Q: The site on bacterial large ribosomal subunit protein bL21 offers strands and loops with small side chains, accessible backbone and several acidic groups. How does a nanobody grip a surface with so little hydrophobic bulk?

The target sequence: MFAVIRTGGKQYRVAENDVIKIEKLAGEPGDAVSFGEVLMIGGEGDAKIGAPLVEGATVQAEVVEQMRNKKVIIFKKRRRQNSRRKNGHRQHQSIVRITGISA

The starting nanobody: EVQLVESGGGVVQPGGSLRLSCAASGFTISSYPMYWYRQAAGIERELIASISITGYIYYADSVKGRFTISRDNSENTMYLQMNSLRAEDTGLYYCVKSEIYKAGGGPPPRVWGQGTLVTVSS

A model of the two together, with the target as the first chain:
Amino acid sequence: MFAVIRTGGKQYRVAENDVIKIEKLAGEPGDAVSFGEVLMIGGEGDAKIGAPLVEGATVQAEVVEQMRNKKVIIFKKRRRQNSRRKNGHRQHQSIVRITGISA
Amino acid sequence: EVQLVESGGGVVQPGGSLRLSCAASGFTISSYPMYWYRQAAGIERELIASISITGYIYYADSVKGRFTISRDNSENTMYLQMNSLRAEDTGLYYCVKSEIYKAGGGPPPRVWGQGTLVTVSS
Repeated sequence: MFAVIRTGGKQYRVAENDVIKIEKLAGEPGDAVSFGEVLMIGGEGDAKIGAPLVEGATVQAEVVEQMRNKKVIIFKKRRRQNSRRKNGHRQHQSIVRITGISA
Repeated sequence: EVQLVESGGGVVQPGGSLRLSCAASGFTISSYPMYWYRQAAGIERELIASISITGYIYYADSVKGRFTISRDNSENTMYLQMNSLRAEDTGLYYCVKSEIYKAGGGPPPRVWGQGTLVTVSS
């Protein structure tokens, strides 16, 4: 059984015990979170398709880790002029474990 | 009424050990995420350990390998075993309960205990 959820403006296909990276959630490792925007549930029997959401459906998860991607600093010293483009950018993501799908 | 009562703090020499307890009342401790935070003087509160509803455990790098979080559901109590204590472990240690929250909302509400002081001094 799987669900498609929408969170952080993106969609994710999930099943119980999946560990996924998603757009950052508020909270700390260990927090229990509920995803209320369920677009469909499938995988066994008839699929439930949301219009746009499957009513009464939720997906439960736990926050495993709050991540910040390292800044990447690229020094170019090939041939051209050097130097370098210095790019500092951070993506903030959460790692969550799916603990249940309720329909 | 939800209450968290910490105990076990005290003065200890570097390299020593302490065990903190957090007795919970007004809720079942295994039904909510639980945390230990600490706060040294002049510094923001730091999450040091958590135990989730399903028993998943997190440690901050600063305490990993030295501290052990656990809970005893029959006594409705959470513990923090602190070994190999260092001066930088000095601070107020808080027991914290969190609510379950909806994705896309703000940070989950938390209930804090009063804190128990740990002093590691030479």

A: Such a surface generally calls for close fit and well-placed hydrogen bonds. All structures here are modelled, and the effects on binding are computed from them rather than measured. Numbering is sequential along each chain, not by an antibody scheme, and residues are the binder's unless marked as the target's.

Q: What does S50M+T54N+Y58M do in CDR2?

A: By the model, this design is far less likely to bind than the start. Originally, S50 hydrogen-bonds to the backbone of target P29, Y58 rests against that proline, and T54 hydrogen-bonds to target E62. The variant has no reliable pose. Losing the small hydroxyl side chains may matter, but no edit is isolated.

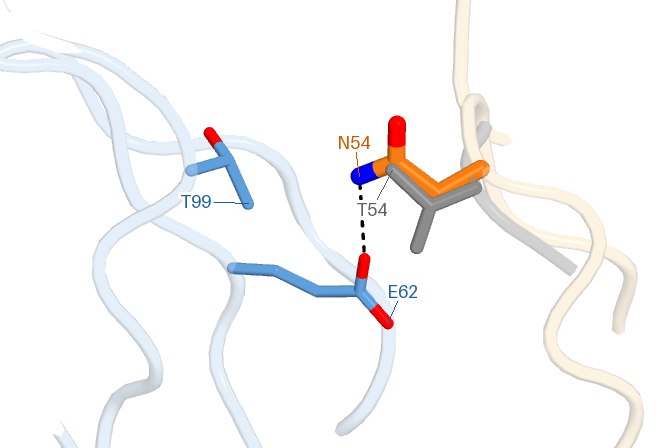
T54N is shown near target E62 and T99, with the old side chain gray, the new one orange and target residues blue. In every panel, a dashed line is a polar contact in that particular model; some don't hold up in repeat predictions, and the text doesn't count them.

Q: And Y58T+A103D+P107R?

A: Binding is predicted to be less likely than for the start. Besides shortening Y58, this changes two CDR3 residues: A103, which pairs backbones with target S34 and touches target F35, and P107, which meets target A26. The new placement is uncertain, though aspartate plausibly suits a phenylalanine neighbor poorly.

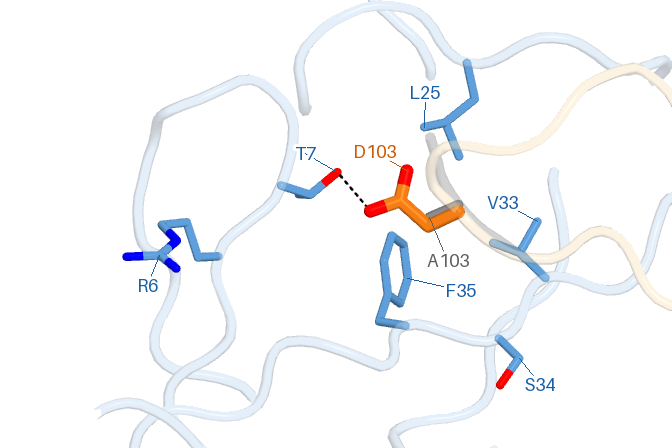
A103D is shown with target L25, V33, S34 and F35.

Q: What about P33V alone, in CDR1?

A: The model makes it far less likely to bind, so the start remains the running best. P33 fits against target G30, D31 and A32, whereas valine yields no dependable complex. Proline's compact ring and restricted backbone may both contribute.

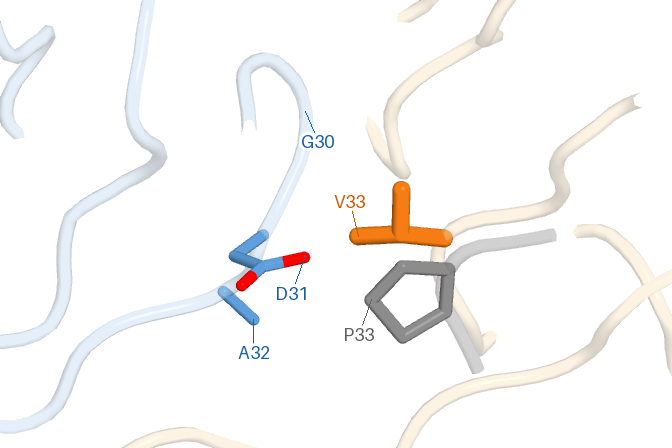
P33V appears beside target G30, D31 and A32.

Q: How does Y32H+I100E+K102F fare?

A: It is far more likely to bind, by the model, and becomes the running best. In CDR3, K102 only grazes target V33 and S34, while F102 lies against target S34 and G36. E100 keeps isoleucine's contact with target A32, and CDR1 position 32 has no steady contact either way. P108 also gains target G27, while P33 loses target A32. A flat ring covering small residues is an appealing explanation, but the three edits share the credit.

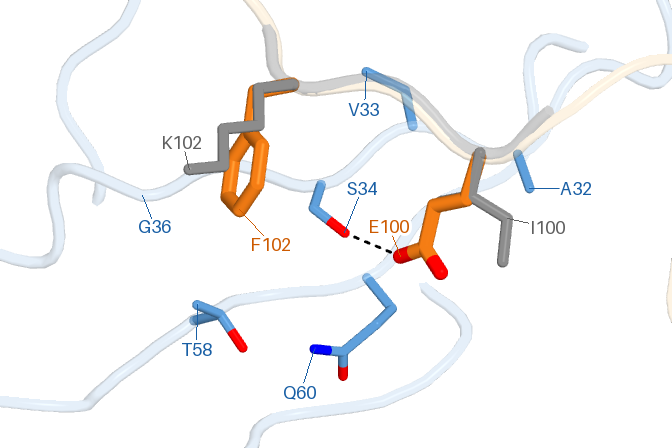
K102F and I100E are shown with target A32, V33, S34 and G36.

Q: With those carried forward, what does E100W do?

A: The predicted likelihood of binding is about the same, and E100 stays. Tryptophan keeps target A32 and adds target S34, while P108 loses target G27. The negative charge therefore seems dispensable.

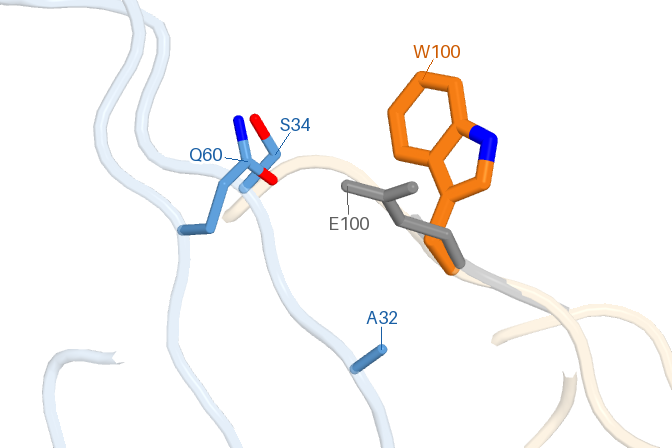
E100W appears near target A32, S34 and Q60.

Q: What about I53L+Y101N+R110H?

A: This design is computed to be far less likely to bind than the running best. I53 in CDR2 hardly reaches the target, but in CDR3, Y101 nestles among target A26, D31, A32 and V33, and R110 forms a salt bridge with target D31. With no trustworthy new pose, the missing ring and charge are only suspects.

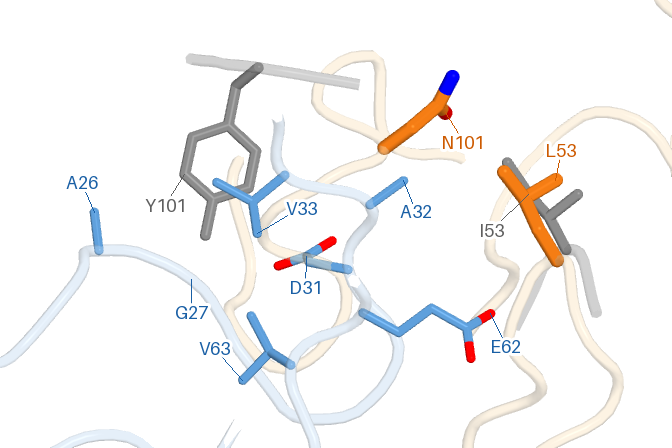
Y101N and I53L are overlaid on the earlier pose, with target A26, D31, A32, V33 and E62.

Q: And A103T?

A: Binding becomes far less likely in the model. Threonine retains the backbone pairing with target S34 and contact with target F35, and adds target L25, but Y101 stops packing against target A26. The branched side chain may nudge the loop, so an added contact need not help.

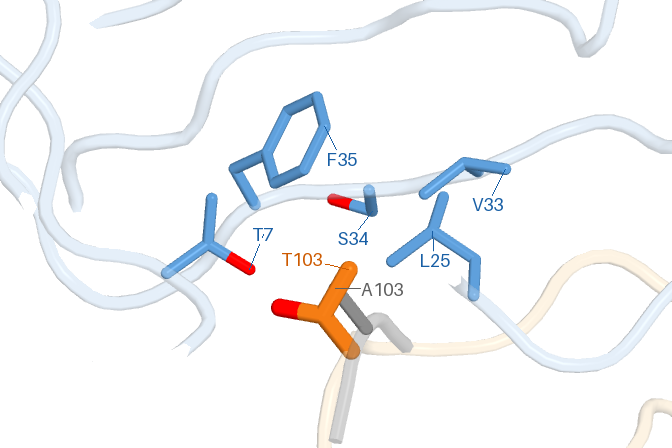
A103T is shown among target L25, V33, S34 and F35.

Q: What happens with S98L in CDR3?

A: The design is far less likely to bind, by the model. Serine hydrogen-bonds to target D31, which leucine's side chain cannot do. No clear pose emerges, but replacing a carboxylate's partner with hydrocarbon is probably costly.

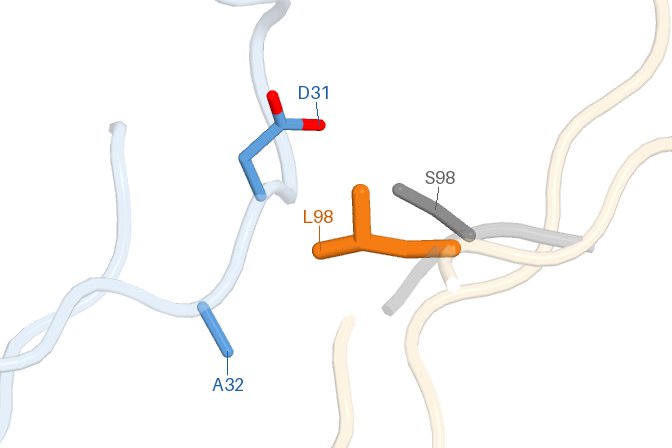
S98L appears beside target D31 and A32.

Q: How about Y101T?

A: The model rates binding far less likely. Threonine preserves the backbone pairing with target A32 and S34, but loses tyrosine's packing and its hydrogen bond to the backbone of target A26. Strand pairing apparently cannot make up for the side chain.

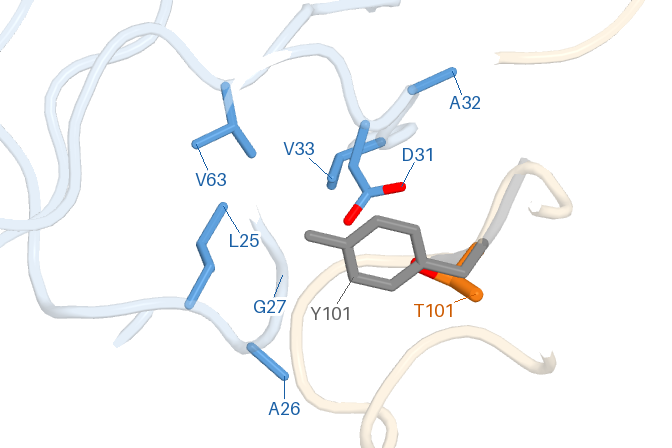
Y101T is shown with target A26, D31, A32 and V33.

Q: What does P33Y give?

A: It gives a design predicted to be far less likely to bind. Proline's fit against target G30 and D31 gives way to an unresolved interface. Tyrosine may be unable to reproduce that compact shape.

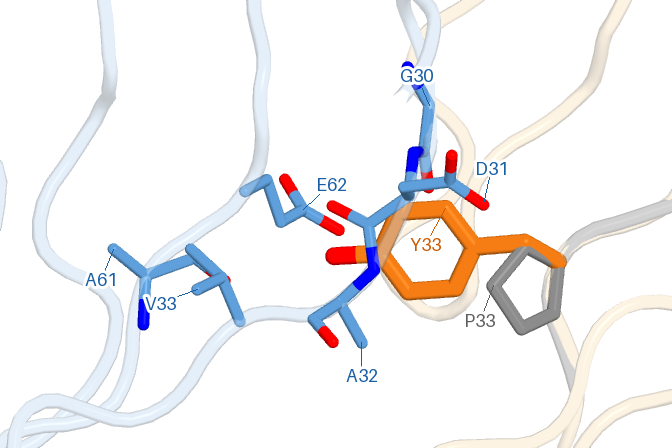
P33Y is overlaid on the earlier pose, near target G30, D31, A32 and E62.

Q: And S52Q+A103W+P108K?

A: By the model, binding is far less likely. S52 in CDR2 touches target G30 and hydrogen-bonds to target E62, A103 sits against target F35, and P108 meets target G27. All three replacements are larger, suggesting crowding, though the variant cannot be placed reliably.

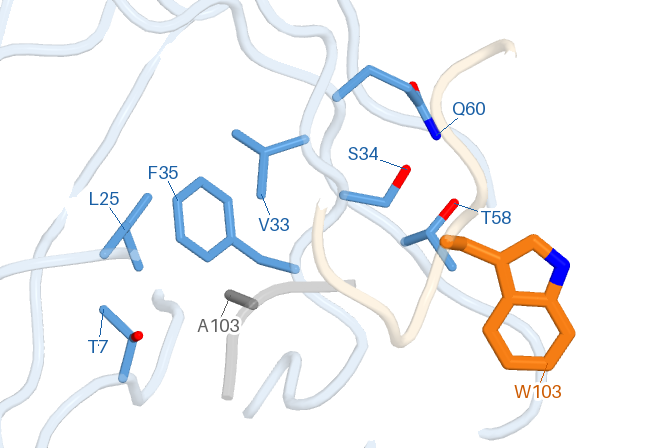
A103W is overlaid on the earlier pose, with target L25, V33, S34 and F35.

Q: What about G105R in CDR3?

A: This design is modelled as far less likely to bind. Glycine has no steady contact, and arginine merely brushes target A26 and E37, yet the neighbors rearrange. Y101 trades its packing and hydrogen bond at target A26 for contacts with target S34 and Q60, F102 picks up target A26, and E100 leaves target A32. Glycine may permit the turn that positions these residues.

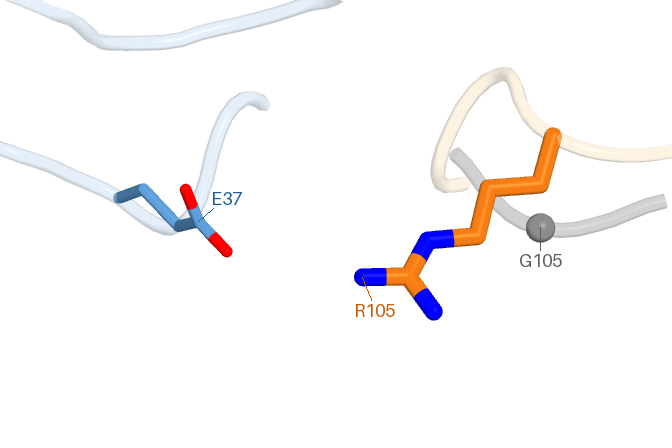
G105R appears near target E37.

Q: How does E100S compare?

A: It is less likely to bind than the running best, by the model. Serine scarcely reaches target A32, and P108 loses target G27. Since tryptophan is tolerated, reach seems more important here than charge.

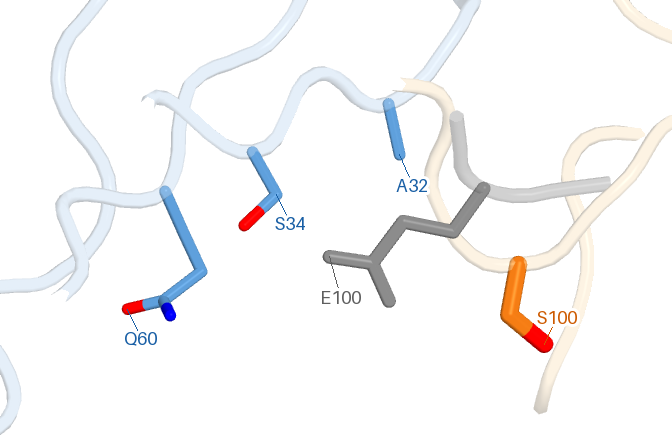
E100S is shown with target A32, S34 and Q60.

Q: What does P109R do in CDR3?

A: The model finds it more likely to bind, and it becomes the running best. Neither residue contacts the target steadily, so the contacts do not explain the gain. Altered loop flexibility or distant attraction to the acidic site are possibilities only.

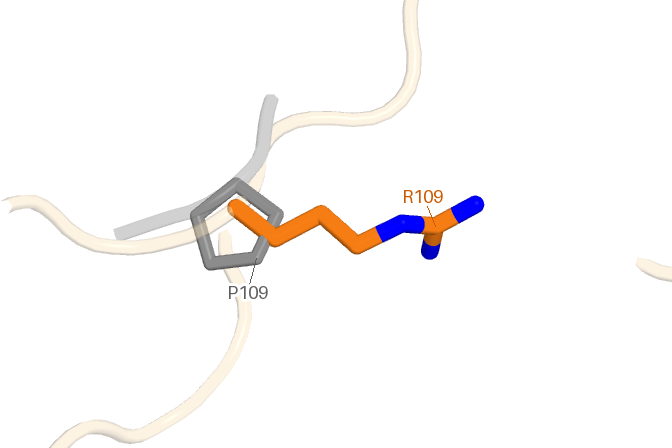
P109R is shown with no target residue close enough to draw.

Q: On that background, what about P33I?

A: Predicted binding is far less likely. Proline still meets target G30 and D31 in the running best, while isoleucine gives no convincing pose. As with valine, hydrophobicity seems no substitute for proline's geometry.

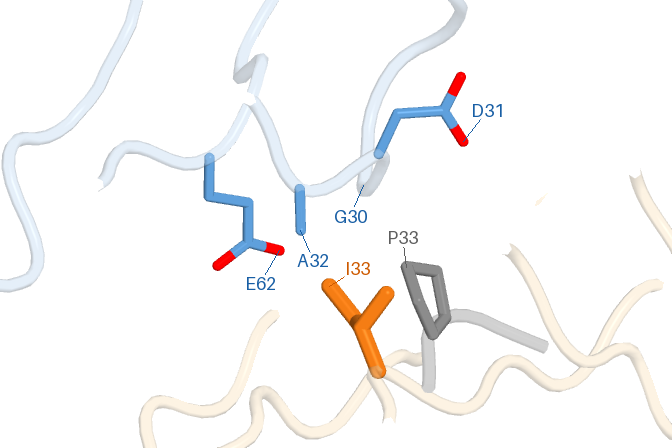
P33I appears beside target G30, D31, A32 and E62.

Q: And Y101N by itself?

A: It leaves the design far less likely to bind, by the model. Like threonine, asparagine keeps only the backbone pairing with target A32 and S34. A short polar group apparently replaces neither the ring's surface nor its reach toward target A26.

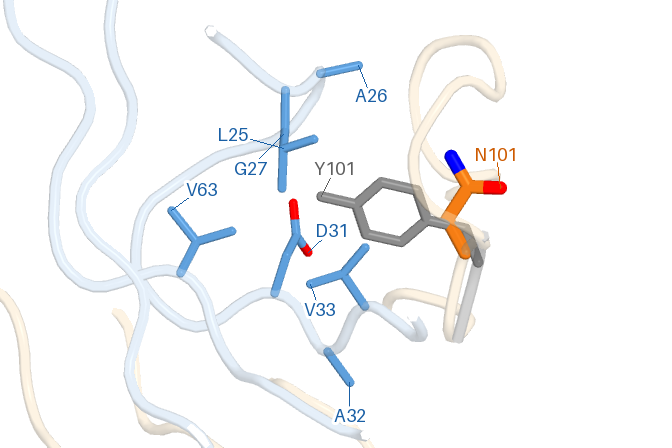
Y101N is shown with target A26, D31, A32 and V33.

Q: What comes of P33K+S52N+F102N?

A: The model judges binding far less likely. The edits replace the proline against target G30 and D31, the serine bonded to target E62, and the ring over target S34 and G36. The new contacts are uncertain, although earlier designs suggest that losing proline could suffice.

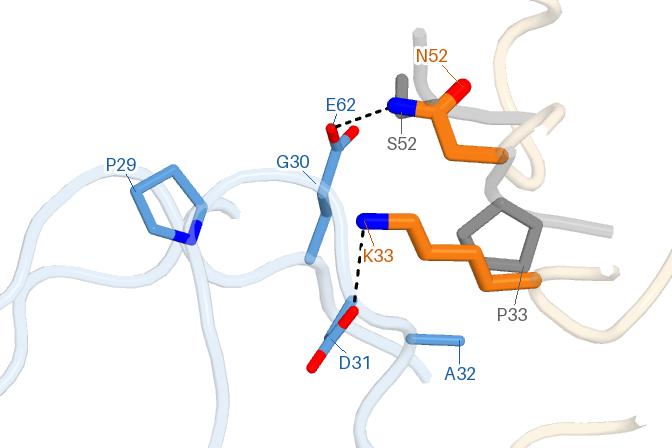
P33K and S52N appear with target G30, D31, A32 and E62.

Q: How about E100I+Y101V+A103K?

A: This design is far less likely to bind in the prediction. V101 touches target A32, V33 and S34, but positions 101 and 103 both lose their backbone pairing, and I100 and K103 make only glancing contact. F102 moves from target S34 and G36 to target D31 and A32, pairing backbones with the latter. The loop appears to slip out of register.

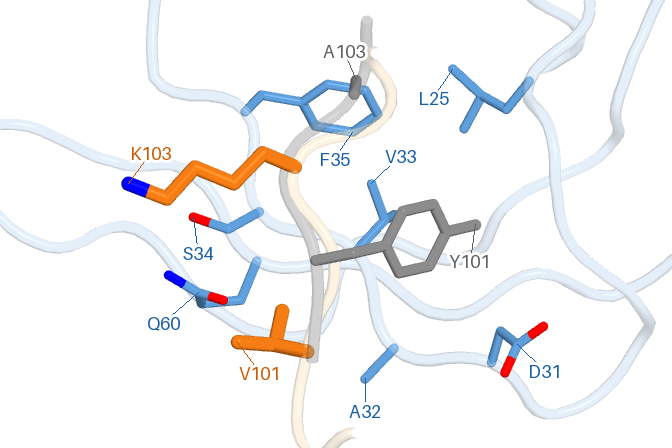
Y101V and A103K are shown with target A32, V33, S34 and F35.

Q: Which design is best overall?

A: The one carrying Y32H+I100E+K102F+P109R. By the model, it is far more likely to bind than the start, and its interface is confidently predicted.

Its sequence: EVQLVESGGGVVQPGGSLRLSCAASGFTISSHPMYWYRQAAGIERELIASISITGYIYYADSVKGRFTISRDNSENTMYLQMNSLRAEDTGLYYCVKSEEYFAGGGPPRRVWGQGTLVTVSS

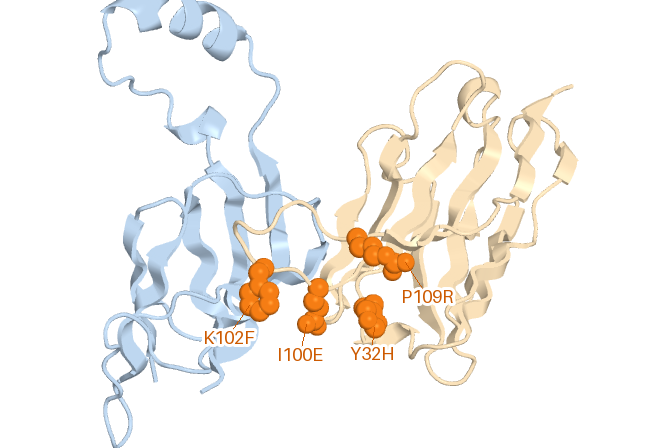
The final complex shows the target in pale blue, the binder in pale orange and side chains that differ from the start as orange spheres.

Q: What does this target want from a binder?

A: The predictions favor a CDR3 that pairs its backbone with target A32 and S34, with tyrosine at 101, a small alanine at 103 and enough length at 100 to reach target A32. They favor F102 as part of a combined edit, and R109 for unclear reasons.

Around that loop, the modelled interface gives the acidic groups polar partners: Y35, S98 and R110 for target D31, and S52 and T54 for target E62. P33 fits against target G30 and D31, while S50 and Y58 hold target P29, though the CDR2 positions are never edited alone. The predictions argue against replacing P33 or G105, shrinking Y101, enlarging A103, or putting a hydrophobic side chain at 98.